Interviewer: How does a helical binder cover a surface where greasy side chains lie among lysines, arginines and glutamates, which are costly to pull out of water? That is the problem at this site on Cmr5, a CRISPR type III-B/RAMP module-associated protein from Clostridium.

The target sequence is: MNKREVEKYMPLAINSIIRVMNENESIDKESLELPKEFKGYVSSFGAGIIQSGLLPTVAYFENKDSNSKADRSKITEMIFSMLNKKESYKTYKLLDYLLDNKEDIGEIKENILNIAIALKLAMRTFKFSDK

The starting 76-residue minibinder is: SKHEKRRAKKILQGVINAMEAFIEKDSKKRRDNVRKAMADLKEKGKNTDTMKRILALLTEIFDDYAAQADEDAALN

Co-folded model of the target and the binder:
Amino acid sequence: MNKREVEKYMPLAINSIIRVMNENESIDKESLELPKEFKGYVSSFGAGIIQSGLLPTVAYFENKDSNSKADRSKITEMIFSMLNKKESYKTYKLLDYLLDNKEDIGEIKENILNIAIALKLAMRTFKFSDK
Amino acid sequence: SKHEKRRAKKILQGVINAMEAFIEKDSKKRRDNVRKAMADLKEKGKNTDTMKRILALLTEIFDDYAAQADEDAALN
């Protein structure tokens, strides 16, 4: 594990979490609390890439489940914004980017894994809601 | 305290931007910019437990990254 490759994404991870919290109506913007499910979602995302592959995992996370307590697609939204250093795109998502850049997918996958670790670590500085 | 939260977020964004620039290219000026931005956050930022933890984490990351960069330069 390359500590430096994870640490370089830490400021971006903090920024992306705050942006999602400001945009998500179900998150209390004043308390800086994250849905308790997000920590598990990030861990499941990383494990899913290793066990099932990058594309199936991203596709699964980007399928919205209206009955879900928290939105898994917010995880891939944050990851994509960290990868591109840009605001989230509502209509062009991480899966679209992967399909458009298949030639570089090995390098992109490695970056995504480091980004996911950084995101998980950064979330630990925030509080998680009991809801 | 909505005004204080908005002000603190702007100052935090300043720290993040300075750190991104430092990580992209290590220099004395960029290190000094990070330290100045962090001092501003500590002085003018909202004094919540979460903001304190964020500042502590970013400070630790900055110190670790700078120490690793100094070590790499000494080896080369």

Designer: Its first and third helices face the target. All structures and binding effects here are inferred by computation, not observed. Each mutant alters the best binder so far, the working design, and is judged against it.

Interviewer: How does p.Arg53Ala compare with the starting binder?

Designer: It probably matches it, so the working design is unchanged. Arg53, on helix 3, rests against target Thr125 and hydrogen-bonds to its backbone. Alanine keeps the contact without the bond, suggesting that the bond adds little.

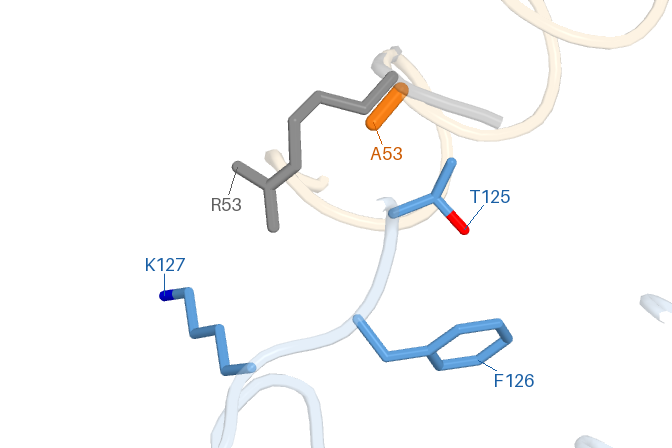
The p.Arg53Ala site beside target Thr125, Phe126 and Lys127, with the old side chain gray, the new one orange and target residues blue. Throughout, dashed lines are the polar contacts of just the one model drawn; the discussion ignores those that don't recur across predictions.

Interviewer: Is p.Glu20Tyr with p.Ile61Tyr an improvement or a regression?

Designer: A large predicted regression. Glu20, on helix 1, lies against target Leu12, and Ile61, on helix 3, against target Glu7 and Met10. The mutant cannot be placed reliably. The rings may crowd the interface, but this pair cannot apportion the blame.

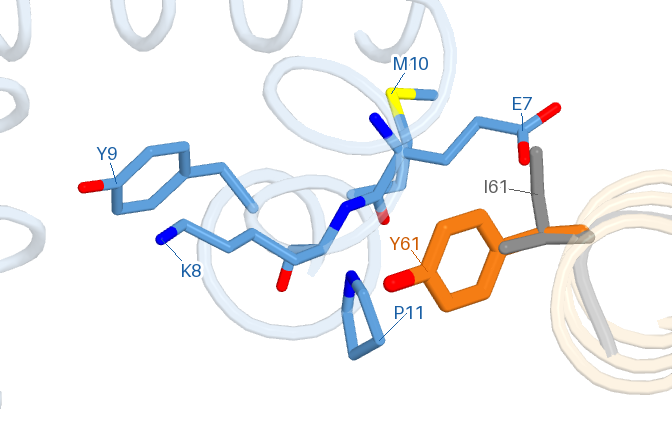
The p.Ile61Tyr substitution, overlaid on the earlier design's pose, near target Glu7, Met10 and Pro11.

Interviewer: Your verdict on p.Ile61Trp?

Designer: Strongly detrimental, by prediction. Isoleucine's fit against target Glu7 and Met10 gives way to a complex with no dependable arrangement. Tryptophan is plausibly too bulky for a position so close to the target helix.

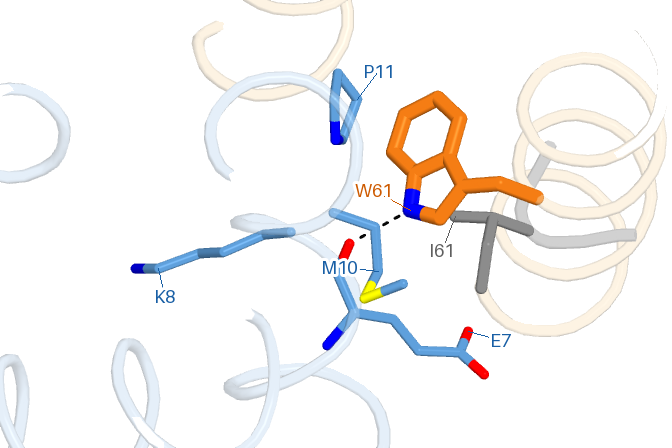
The p.Ile61Trp site with target Glu7, Lys8, Met10 and Pro11.

Interviewer: Should p.Met19Arg be considered a downgrade?

Designer: Yes, a severe predicted downgrade. Met19, on helix 1, covers target Pro11, while the arginine mutant has no trustworthy placement. Proline's ring offers a nonpolar surface, so a charge here would presumably lose water without gaining a partner.

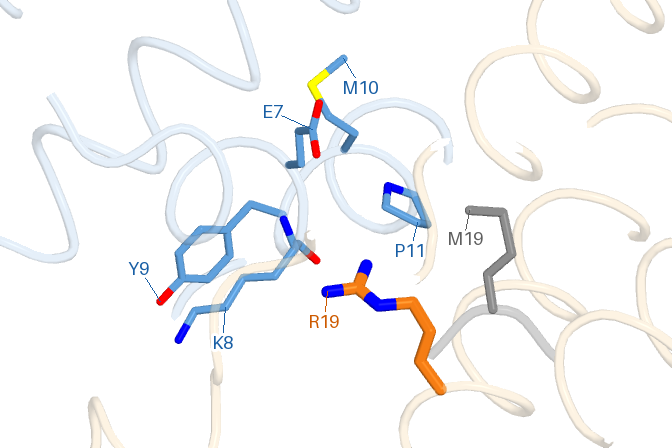
The p.Met19Arg substitution, overlaid on the earlier design's pose, beside target Glu7 through Pro11.

Interviewer: How do p.Lys2Tyr and p.Leu58Val together affect the thermodynamic favourability of binding?

Designer: It is predicted to go down. Neither residue at binder position 2 touches the target steadily. On helix 3, Leu58 meets target Pro11, whereas the shorter valine only grazes target Ile14. Binder Arg53 also loses its hydrogen bond. Poorer packing at 58 is a reasonable suspect, though the substitutions are not separated.

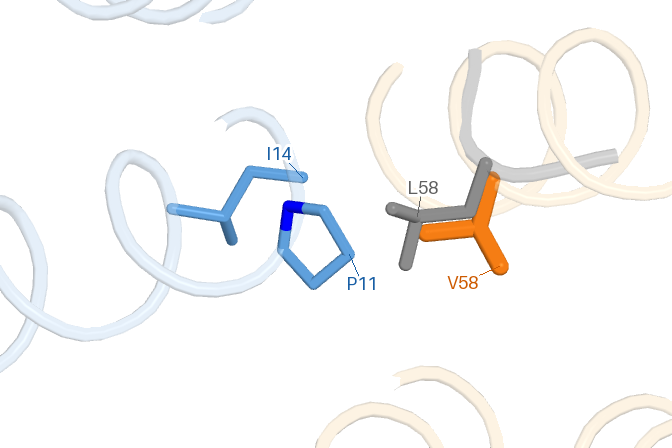
The p.Leu58Val site with target Pro11 and Ile14.

Interviewer: Evaluate p.Asp64Gln against the working design.

Designer: It probably underperforms. Asp64, on helix 3, forms a salt bridge with target Lys3, although it sits near the like charge of target Glu7. Neutral glutamine gives up the bridge and merely brushes that glutamate. Binder Ile23 also leaves target Pro11, and binder Tyr65 loses its hydrogen bond to target Arg4. These losses seem to outweigh any relief from repulsion.

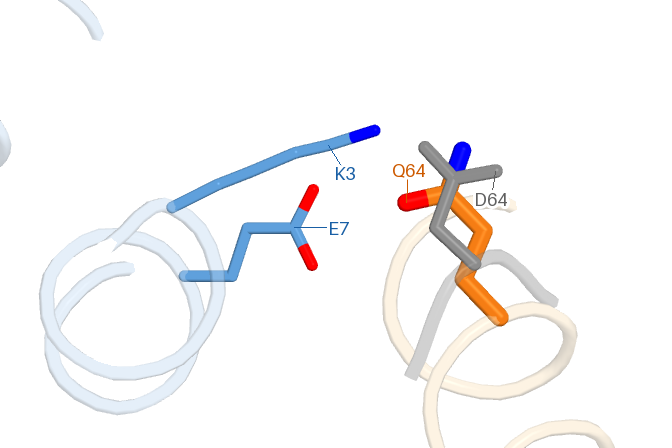
The p.Asp64Gln site with target Lys3 and Glu7.

Interviewer: Is p.Ile16Val an improvement or a regression?

Designer: A predicted regression. Both side chains, on helix 1, meet target Pro11 and Asn15. Binder Gln13 gains a hydrogen bond to that asparagine, and binder Tyr65 shifts its bond to the backbone of target Arg4. The contacts offer no clear explanation, though valine, one carbon smaller, may fill the space less snugly.

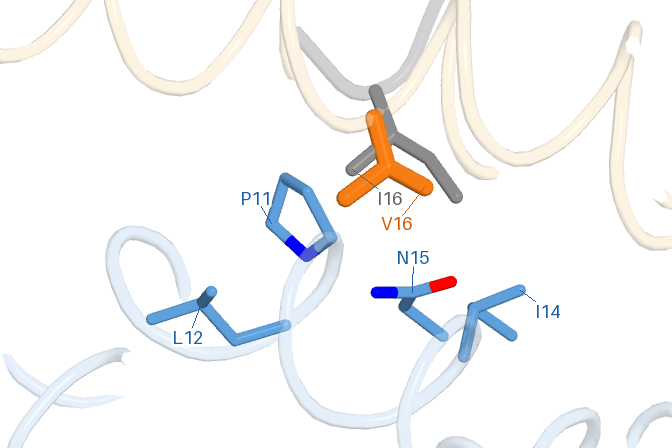
The p.Ile16Val site with target Pro11, Leu12, Ile14 and Asn15.

Interviewer: Verdict on p.Lys5Leu?

Designer: Predicted to be beneficial, and it joins the working design. Lys5, early in helix 1, lies against target Glu30. Leucine keeps that contact and also reaches target Leu32. Further along, binder Lys9 now meets target Ile18, and binder Ile16 meets target Ile14. Pairing two leucines probably buries nonpolar surface and helps the helix settle.

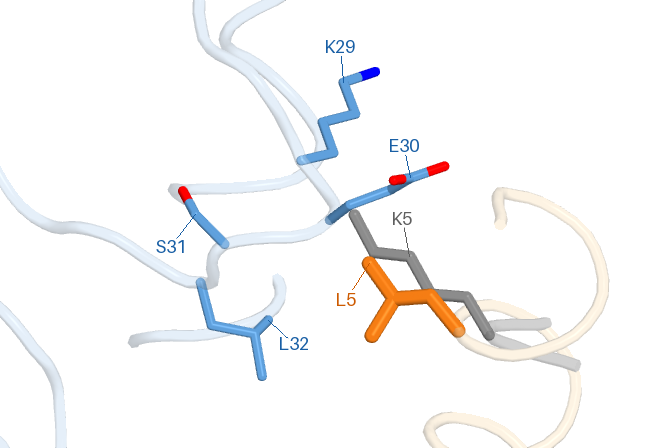
The p.Lys5Leu site with target Lys29, Glu30, Ser31 and Leu32.

Interviewer: On that background, is p.Ile61Tyr alone a downgrade?

Designer: Yes, a predicted downgrade. Tyrosine retains isoleucine's contacts with target Glu7 and Met10, but binder Leu58 comes off target Pro11. As with tryptophan, size may be the trouble, with the ring propping neighbouring surfaces apart.

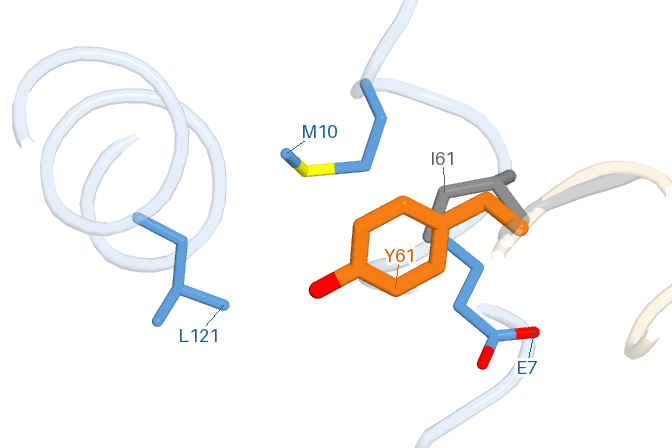
The p.Ile61Tyr site with target Glu7, Met10 and Leu121.

Interviewer: What does p.Gln13Glu do to the favourability of binding?

Designer: Computed favourability goes down. Either residue, on helix 1, only skims target Asn15. Binder Leu58 gains contact with target Ile14, and binder Tyr65 bonds to the backbone of target Arg4, so the contacts don't explain the decline. A negative charge may be unwelcome at this edge.

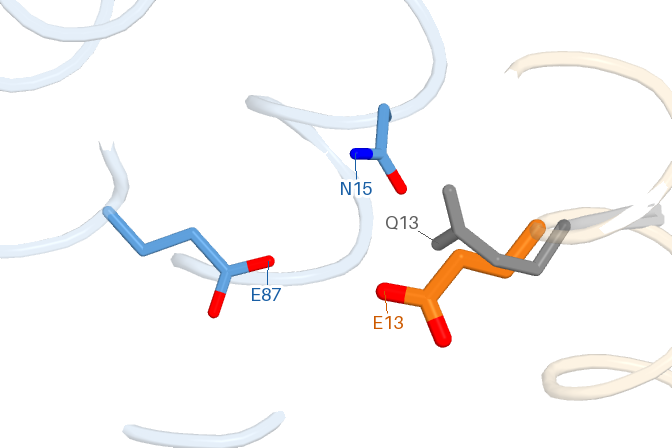
The p.Gln13Glu site with target Asn15 and Glu87.

Interviewer: How does p.Glu20His compare with the working design?

Designer: It probably falls short. Histidine keeps glutamate's contact with target Leu12 and adds one with target Lys85. An acid may suit the neighbourhood of that lysine better than a mostly neutral ring does, although no salt bridge is modelled for the glutamate.

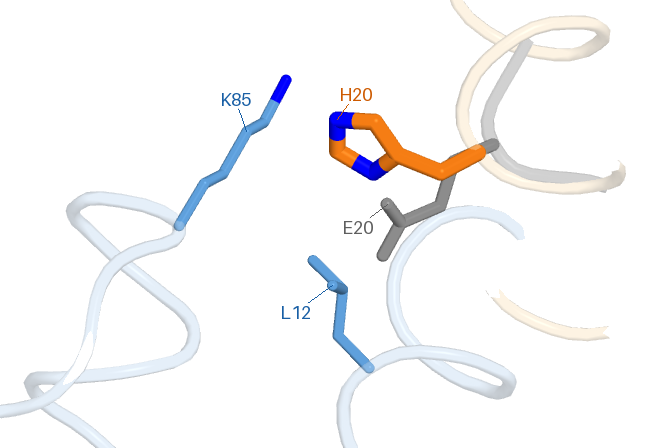
The p.Glu20His site with target Leu12 and Lys85.

Interviewer: Improvement or regression for p.Lys9Leu?

Designer: A predicted improvement, carried forward alongside Leu5. Lys9, on helix 1, rests on target Ile18 and hydrogen-bonds to target Asn22. Leucine keeps only the isoleucine contact. An exposed hydrogen bond competes with water, so a better hydrophobic match could more than repay its loss.

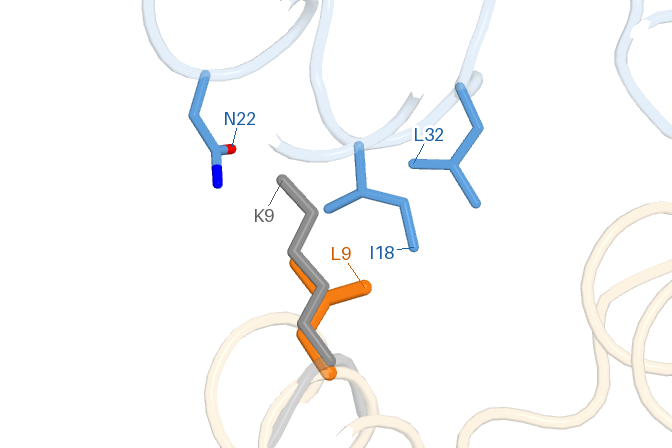
The p.Lys9Leu site with target Ile18, Asn22 and Leu32.

Interviewer: And the verdict on p.Ile61Asn?

Designer: Neutral in the predictions, so Ile61 stays. Asparagine still touches target Met10, and trades packing against target Glu7 for a hydrogen bond to its backbone. Elsewhere, binder Leu5 and Leu9 reach target Ile27, and the backbone of binder Lys2 bonds to target Glu30. Position 61 apparently tolerates a compact polar residue that finds a partner.

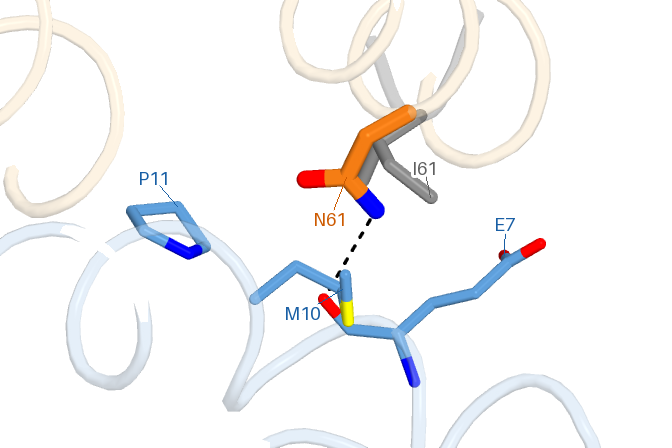
The p.Ile61Asn site with target Glu7, Met10 and Pro11.

Interviewer: Would you call p.Leu9Asn with p.Gln13Asp a downgrade?

Designer: Yes, a large one is predicted. Beforehand, Leu9 covers target Ile18 and Gln13 grazes target Asn15; afterwards, the binder's position is too uncertain to assign contacts. Losing hydrophobic cover and adding an acid could both hurt, in line with the single substitutions at these positions, but their shares are unknown.

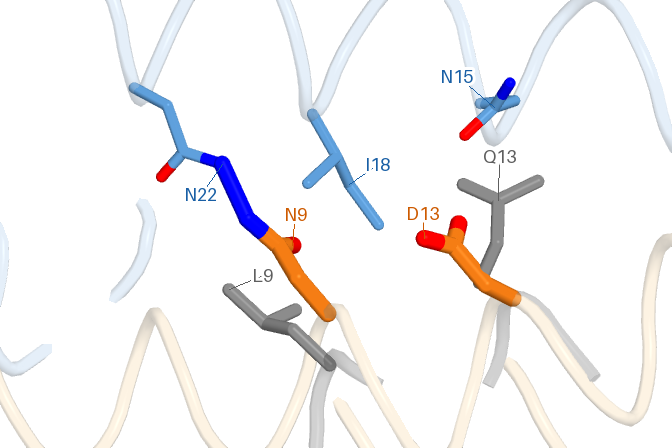
The p.Leu9Asn and p.Gln13Asp sites with target Asn15, Ile18 and Asn22.

Interviewer: How does binding favourability respond to p.Thr48Asn with p.Ile61Val?

Designer: It is predicted to go up, and both enter the working design. Thr48, in a binder loop, has no steady partner, while asparagine lightly touches target Leu32. Valine preserves isoleucine's contacts with target Glu7 and Met10. Binder Asp64 now leans on that glutamate, and binder Met51 leaves target Leu32. A smaller residue at 61 may let helix 3 sit closer, but neither substitution can take the credit alone.

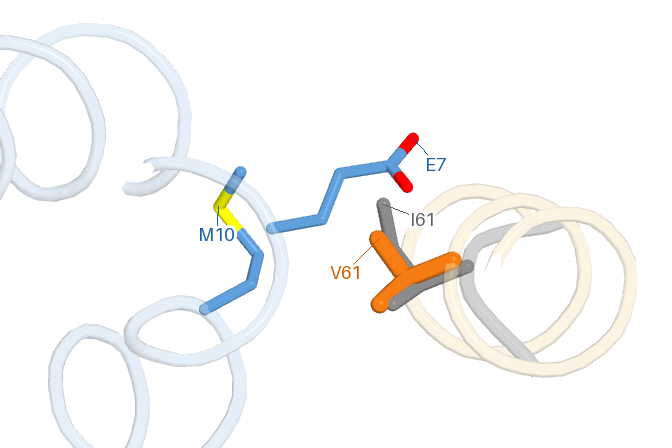
The p.Ile61Val site with target Glu7 and Met10.

Interviewer: Evaluate p.Asp72Leu against that design.

Designer: It probably performs about equally, and Asp72 is retained. This aspartate, late in helix 3, forms a salt bridge with target Arg4, whereas leucine makes no lasting contact. The bridge is probably exposed enough to contribute little.

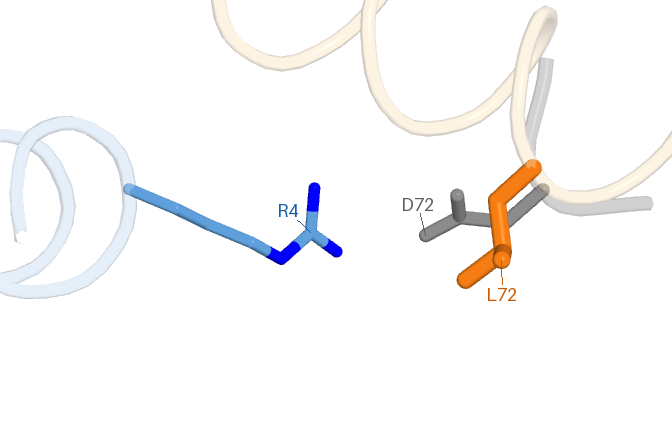
The p.Asp72Leu site with target Arg4.

Interviewer: Is p.Leu5Tyr with p.Ile54Met an improvement or a regression?

Designer: A predicted regression. Tyrosine adds target Ser31 to leucine's contacts with target Glu30 and Leu32. Methionine, on helix 3, adds target Leu32 to isoleucine's contacts with target Ile14 and Phe126. Binder Leu58 gains target Ile14, but binder Thr50 loses target Phe126. The longer side chains may touch more while fitting less well, and either could be responsible.

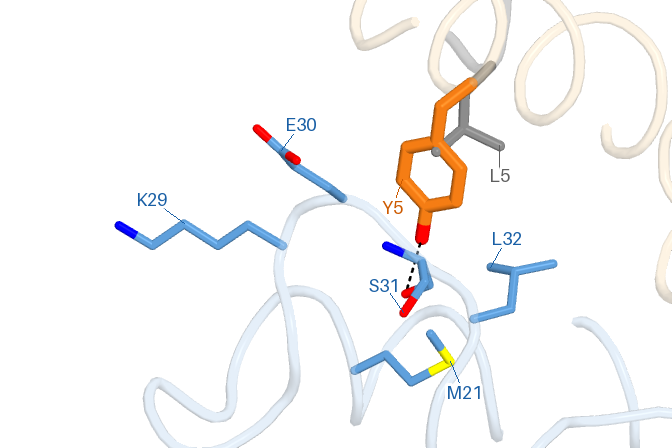
The p.Leu5Tyr site with target Glu30, Ser31 and Leu32.

Interviewer: Which design ranks highest overall?

Designer: The one carrying p.Lys5Leu, p.Lys9Leu, p.Thr48Asn and p.Ile61Val. It is predicted to bind far better than the start, with a confidently modelled interface.

Its sequence is: SKHELRRALKILQGVINAMEAFIEKDSKKRRDNVRKAMADLKEKGKNNDTMKRILALLTEVFDDYAAQADEDAALN

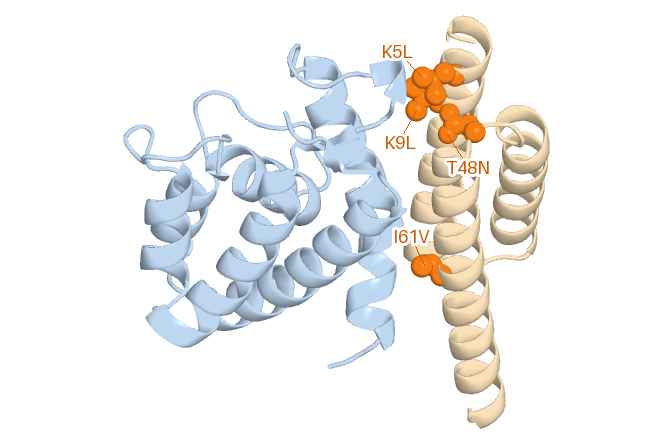
The whole final complex, with the target pale blue, the binder pale orange and side chains that differ from the start as orange spheres.

Interviewer: So what does this target want from a binder?

Designer: The predictions favour a closely fitted nonpolar face. On helix 1, that means leucines at 5 and 9 against target Leu32 and Ile18, with Ile16 and Met19 over target Pro11. On helix 3, Ile54, Leu57 and Leu58 cover the patch around target Met10, Ile14 and Phe126. Binder position 61 does best with something compact, such as valine, isoleucine or asparagine.

Among the binder's polar residues, they favour keeping Asp64 opposite target Lys3, along with Glu20 and a neutral Gln13, while the Arg53 hydrogen bond and Asp72 salt bridge each look dispensable. They disfavour aromatic bulk at 61, arginine at 19, an acid at 13, and shortening the side chain at 16 or possibly 58.